Side-chain changes in a nanobody against a Rhodobacterales receiver domain

The site posed a problem of mixed chemistry. On the target, a response regulator receiver domain-containing protein from Rhodobacterales, a helix carried acidic side chains close to methionine, leucine and isoleucine, with a largely nonpolar loop nearby. A binder had to cover the greasy surface without leaving charged groups or backbone atoms short of polar partners.

Target sequence: MIRLLHVEDDLDILEITLMALGISGEFEIKQCSSPEDALREVEQFGPDVLLLDLMMPGMSGDILLGKLRTIPSLATTTAIFMTARAQPHEIEALISKGAKDVIVKPFDALTLGDQVKAIFERA

Starting nanobody: QVQLVEYGGGSVQAGGYLRLSCVASGSVSSIVGMGWYRQAPGKERELVASILNSGRTIYADSVKGRFTISRDNAKNTVYLQMNSLKPEDTAVYYCAALINDDTTRLYWGQGTQVTVSS

This is the structural model for those sequences.
Amino acid sequence: MIRLLHVEDDLDILEITLMALGISGEFEIKQCSSPEDALREVEQFGPDVLLLDLMMPGMSGDILLGKLRTIPSLATTTAIFMTARAQPHEIEALISKGAKDVIVKPFDALTLGDQVKAIFERA
Amino acid sequence: QVQLVEYGGGSVQAGGYLRLSCVASGSVSSIVGMGWYRQAPGKERELVASILNSGRTIYADSVKGRFTISRDNAKNTVYLQMNSLKPEDTAVYYCAALINDDTTRLYWGQGTQVTVSS
């Protein structure tokens, strides 16, 4: 089981993502509807993968990742941003901020789990 | 387009049982999962149970061992058997379907009220 923390403020996207990741059956999924909840719960959950929505009220996903990286157990945890912004310079900026990859929304429910697993397992 | 119609809501005493059904129609071949969600007054909508095309099921911790989700693919119908009902289960229950065609979308039914009296 790959332990995945998903942070997303849109409740429909939370439910879509939960069902989509459930298709593969390879994930133990914890979802937080705000960056503040994620910061409170992350150490107890101990994720292998951070799946962070980029645009959230109050604190963007890239700022959240910066705060999460101050936690020693998360210093090298695989981080993936989800974004509607697909311009090459925007994606490169997110990689430079410590994400391993970016998934562009909208995503394919049948392939999301395989995509996340491939990113996580990439050497 | 997918349409979802819920049946089976109502009022019951604590410890009782109810069975909900949700019939899907329209572009049903694109459905990759169906589920039940609920929303109590003043609370956010939450997952109760879902069943995926693979047959894999997901349950909220609060309902494990009491609720069972199942489906009849020939009728495009998903069921929720709710046993050992508690007043905390009182909510509007919504059927949802995850559609994967040109885009991934979540469709919702109109909801059915479940009321559990102490």

Each effect came from comparing predicted interfaces, so structures and outcomes alike were computed rather than measured.

The L106F variant was predicted to bind the target far worse than the starting design. Leu106, in the binder's CDR3, had rested against target Ile16. The variant could not be placed reliably, so its new contacts were unknown, but a rigid ring may have been too bulky for the space that leucine filled.

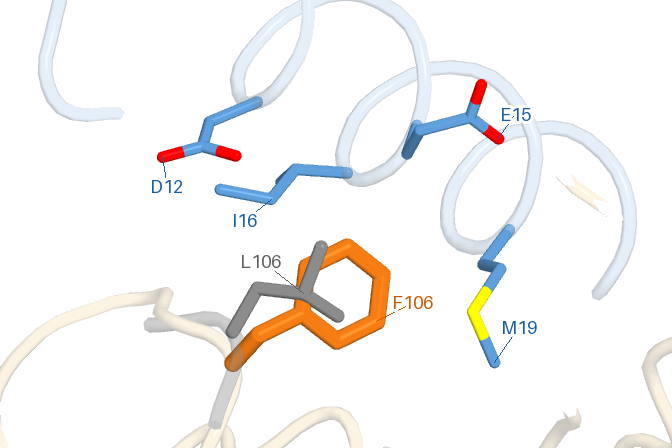
L106F, with the old side chain in gray, the new one in orange, and target Asp12, Glu15, Ile16 and Met19 in blue. Only one of the repeated predictions is pictured each time, with dashes for its possible hydrogen bonds; the discussion ignores those that don't recur across predictions.

L98F lowered predicted binding. Leu98, also in CDR3, had lain against target Ile16 and Met19. Phenylalanine preserved the nonpolar character yet gave no dependable complex, which suggested that shape mattered here as well as hydrophobicity.

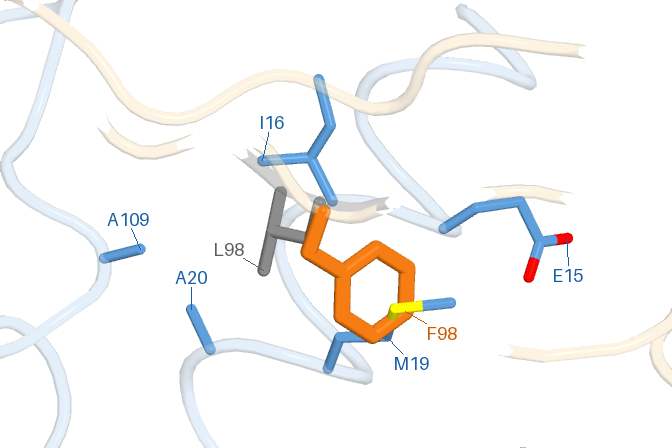
L98F laid onto the earlier design's pose, near target Ile16, Met19 and Ala20.

If R56Q were made, binding would probably be compromised. Arg56 in CDR2 had donated a hydrogen bond to the backbone of target Gly22 and leaned on Gly25. Glutamine can also donate, but it is shorter and uncharged and may have fallen short of that backbone. Its placement was too uncertain to tell.

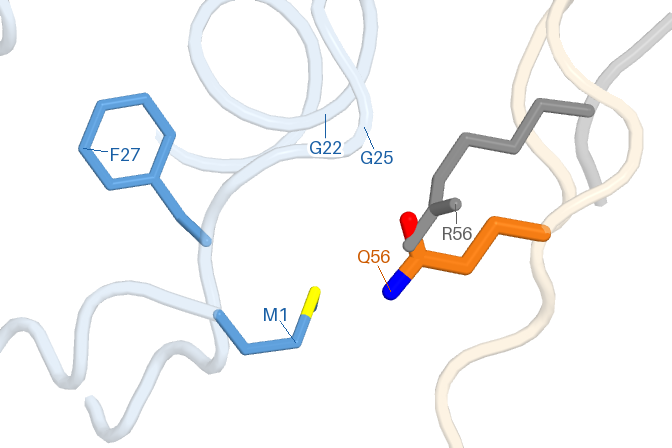
R56Q beside target Gly22, Gly25 and Phe27.

The binder bearing S54N/I58L was predicted to engage the target more tightly than the running best, which was still the starting design. In CDR2, Ser54 had only grazed target Ile23, whereas Asn54 formed a hydrogen bond to its backbone. Binder Ile58 had brushed target Leu18 and Gly22, and Leu58 kept only the faint contact with Leu18. The longer reach of the amide was a plausible source of the gain, although neither mutation was tested alone. Both were carried forward.

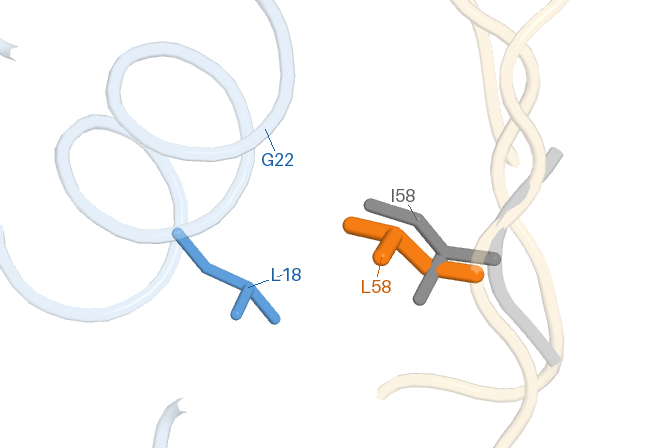
The I58L mutation beside target Leu18 and Gly22.

The L98G variant was expected to bind worse than this new running best. Glycine removed the binder side chain that had covered target Ile16 and Met19, and no trustworthy arrangement emerged. An unfilled gap and a floppier CDR3 were both possible causes.

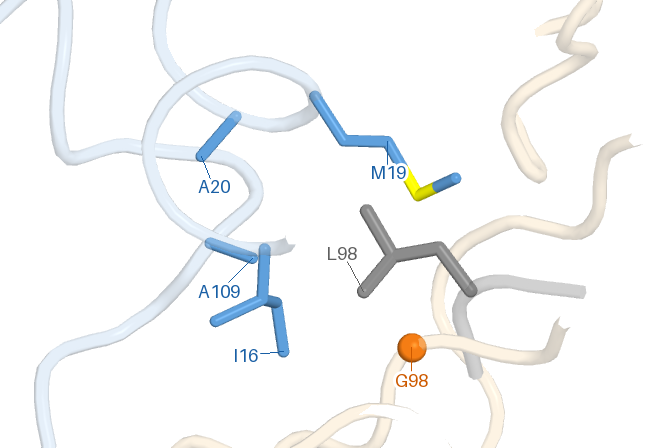
L98G with target Ile16, Met19, Ala20 and Ala109.

G35K sharply lowered modelled binding. Gly35 in CDR1 had made only glancing contact with target Met19. The variant's position was unresolved, but a long, charged side chain probably found little room and no suitable partner beside the methionine.

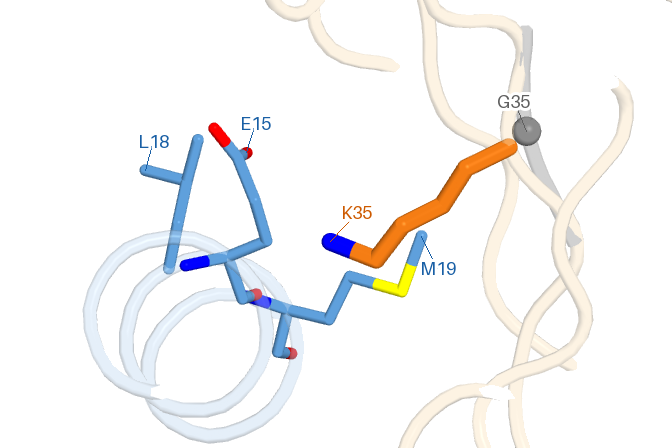
G35K superimposed on the earlier design's pose, with target Glu15, Leu18 and Met19.

With L106M, binding would probably be weakened. Methionine replaced the branched binder leucine at target Ile16 with a flexible, unbranched chain, and the complex became uncertain. Together with the phenylalanine result, this suggested that the position depended on leucine's particular shape.

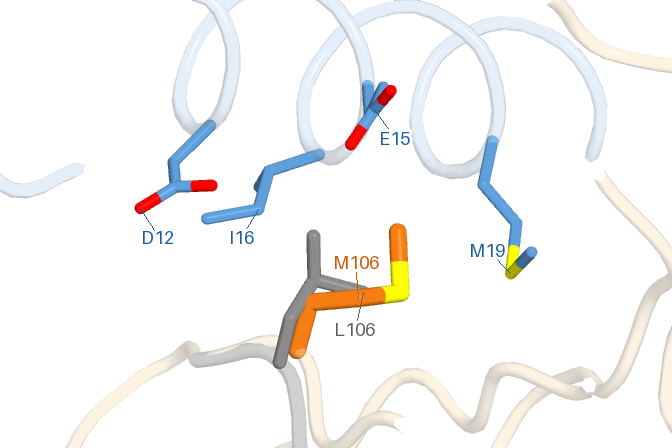
L106M near target Asp12, Glu15, Ile16 and Met19.

The binder bearing L98K/N100Q was predicted to hold the target far less tightly than the running best did. Binder Leu98 had covered target Ile16 and Met19, while Asn100 in CDR3 had hydrogen-bonded to target Asp108 and the Ala109 backbone and touched Ala109 and Leu110. No reliable contacts could be assigned afterward. Lysine may have brought a charge onto a nonpolar patch, and glutamine may have overshot the loop, but their effects could not be separated.

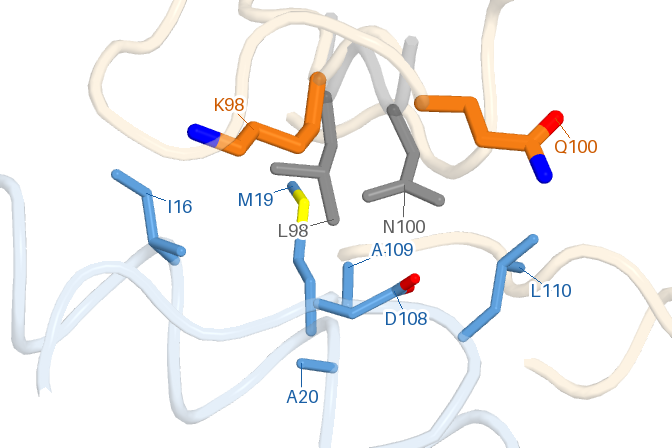
L98K/N100Q laid onto the earlier design's pose, with target Ile16, Met19, Asp108, Ala109 and Leu110.

The R56Q variant, now made in the S54N/I58L background, was computed to bind far worse. In this running best, binder Arg56 bonded to the backbone of target Ile23 and still lay against Gly25. Glutamine again left the binding mode undefined. A loss in both backgrounds suggested that arginine's length or charge suited the end of the helix, where backbone carbonyls tend to be exposed.

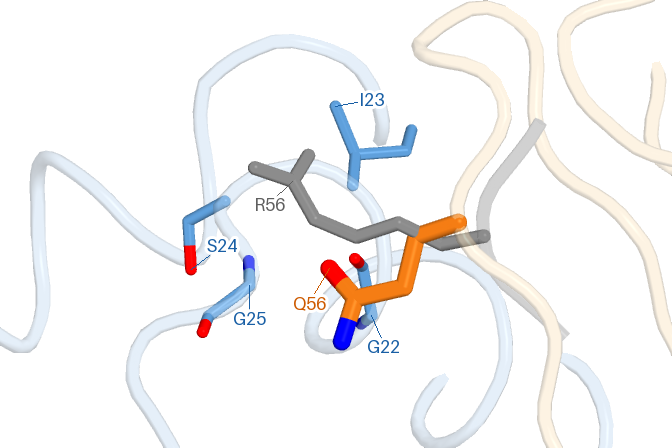
R56Q with target Gly22, Ile23, Ser24 and Gly25.

V32P/R56S greatly reduced predicted binding. Val32 in CDR1 had touched target Leu110, and binder Arg56 had reached the target's Ile23 backbone. Neither replacement could be located with confidence. Serine was probably too short to stand in for arginine, and proline may have distorted CDR1, so either could have contributed.

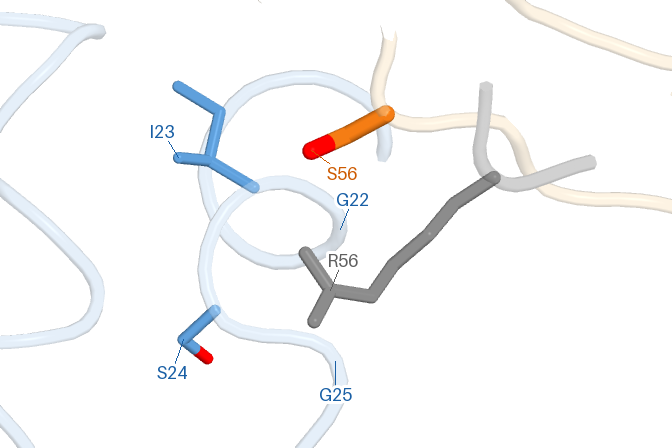
The R56S mutation near target Gly22, Ile23, Ser24 and Gly25.

If G35V/L98Y were made, binding would probably be severely compromised. Binder Gly35 and Leu98 had both bordered target Met19, and the leucine had also met Ile16. Enlarging both may have crowded the helix, though the prediction offered no settled structure in which to check this.

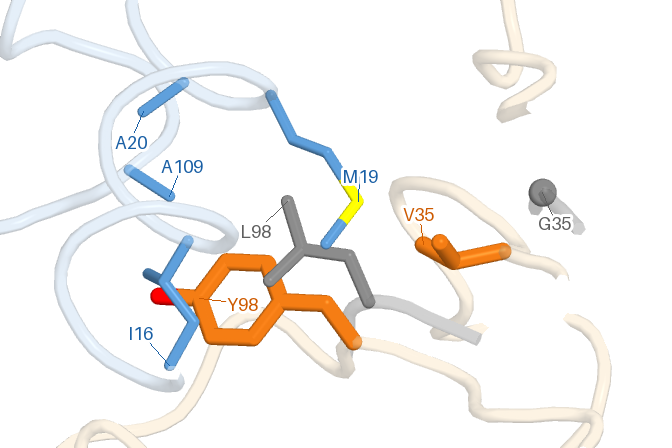
G35V/L98Y with target Ile16, Met19, Ala20 and Ala109.

The binder bearing R105F was expected to engage the target less tightly than the running best did. Arg105 in CDR3 had no persistent contact with the target, and the variant had no well-defined placement. The contacts did not explain this loss.

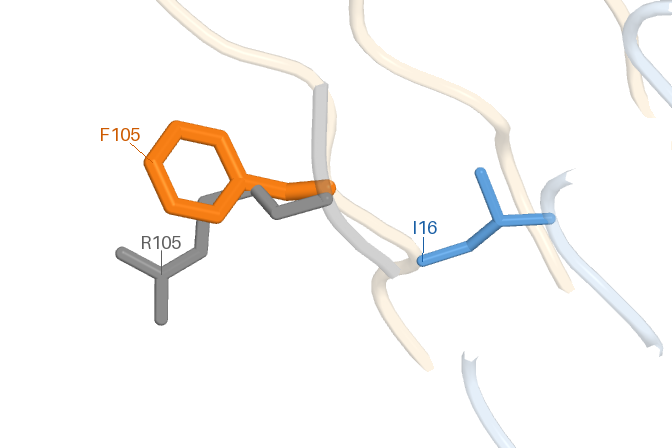
R105F shown with target Ile16.

The L98V/L106I variant was predicted to bind worse, although its complex remained well defined. Binder Val98 still met target Ile16 and Met19, and Ile106 touched target Asp12 and Glu15 as well as Ile16. Framework Trp108 gained a hydrogen bond to target Asp12, while binder Asn100 lost its bond to the target's Ala109 backbone. Side chains that branch closer to the backbone may have shifted CDR3 unfavorably, in a way that the added contacts did not repay.

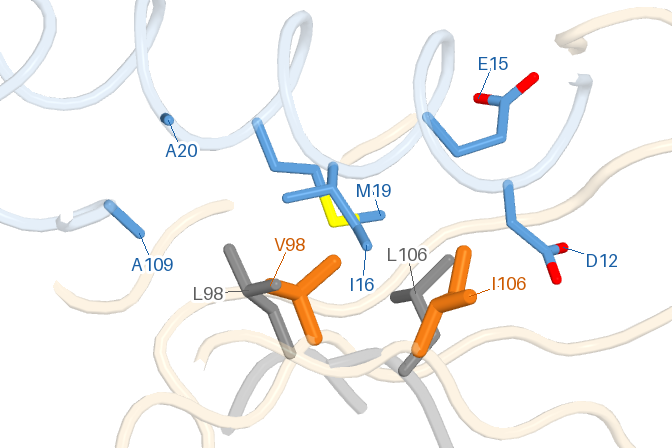
L98V/L106I with target Asp12, Glu15, Ile16 and Met19.

L52Y raised predicted binding. Leu52 in CDR2 had sat against target Met19, Gly22 and Ile23. Tyrosine kept those contacts and added a hydrogen bond to the Met19 backbone, apparently suiting a surface that offered both nonpolar atoms and a carbonyl. Elsewhere, the hydrogen bond from framework Tyr37 moved from the side chain of target Glu15 to its backbone, binder Arg56 came against target Ser24, and binder Thr104 gained contact with target Ile16 as Leu98 lost it. The mutation was carried forward.

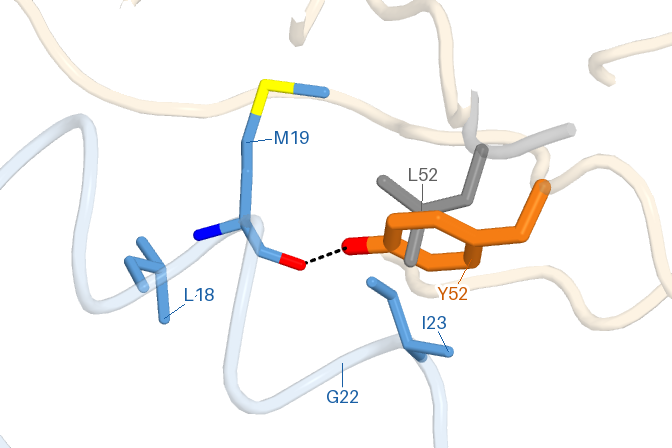
L52Y beside target Leu18, Met19, Gly22 and Ile23.

If N100P were added, binding would probably be improved. Proline gave up the hydrogen bonds from binder Asn100 to target Asp108 and Ala109 and retained only the contact with Leu110. The neighboring CDR3 residues rearranged: Thr104 lost its bonds to the backbone of target Phe107 and Ala109 and its contact with Ile16, while Thr103 bonded to the Phe107 backbone. Binder Leu98 regained target Ile16 and also reached Ile23. Proline's restricted backbone may have held the loop in a better-fitting shape, outweighing the lost bonds. This variant became the running best.

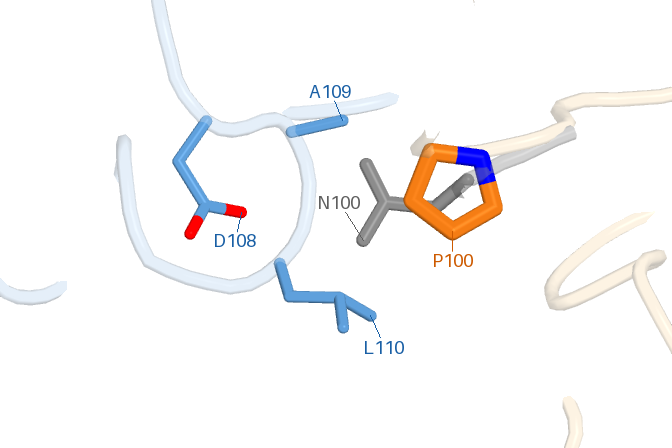
N100P with target Asp108, Ala109 and Leu110.

The binder bearing Y52F was predicted to engage the target far less tightly than the running best did. Phe52 still covered target Met19, Gly22 and Ile23 but could not hydrogen-bond to the Met19 backbone. Contacts from binder Ser50 to target Met19 and from binder Arg105 to target Asp12 also disappeared. Because only the hydroxyl had been removed, the result pointed to that group as the main source of tyrosine's advantage. Tyr52 was retained.

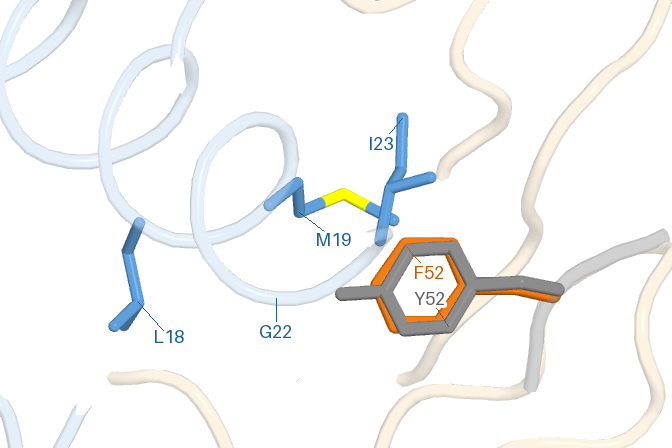
Y52F beside target Leu18, Met19, Gly22 and Ile23.

The best design overall carried L52Y/S54N/I58L/N100P. Its interface was modelled with confidence, and it was predicted to bind far better than the starting nanobody.

Final sequence: QVQLVEYGGGSVQAGGYLRLSCVASGSVSSIVGMGWYRQAPGKERELVASIYNNGRTLYADSVKGRFTISRDNAKNTVYLQMNSLKPEDTAVYYCAALIPDDTTRLYWGQGTQVTVSS

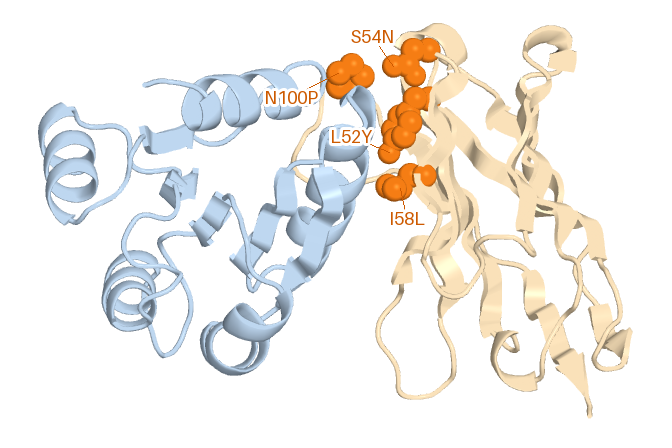
The whole final complex, with the target in pale blue, the binder in pale orange, and side chains that differ from the start as orange spheres.

Taken together, the predictions favored a binder that covered target Ile16, Met19 and Ile23 while hydrogen-bonding to the nearby backbone. In CDR2 this meant tyrosine at 52, with its hydroxyl, and arginine at 56 to reach the end of the helix. Asparagine at 54 added another backbone bond, though its benefit was seen only together with Leu58. In CDR3 the predictions favored leucine at both 98 and 106 against the helix, and proline at 100 beside target Leu110. Framework Tyr37 and Arg45 met target Glu15 in the final complex, through a backbone hydrogen bond and a salt bridge respectively, but neither was varied.

The changes to avoid, by the same predictions, were enlarging, shrinking or reshaping the two CDR3 leucines, shortening Arg56, removing the Tyr52 hydroxyl, and putting phenylalanine in place of Arg105. Binder position 35 appeared best left as glycine, with a long, charged side chain particularly ill suited to its place beside target Met19.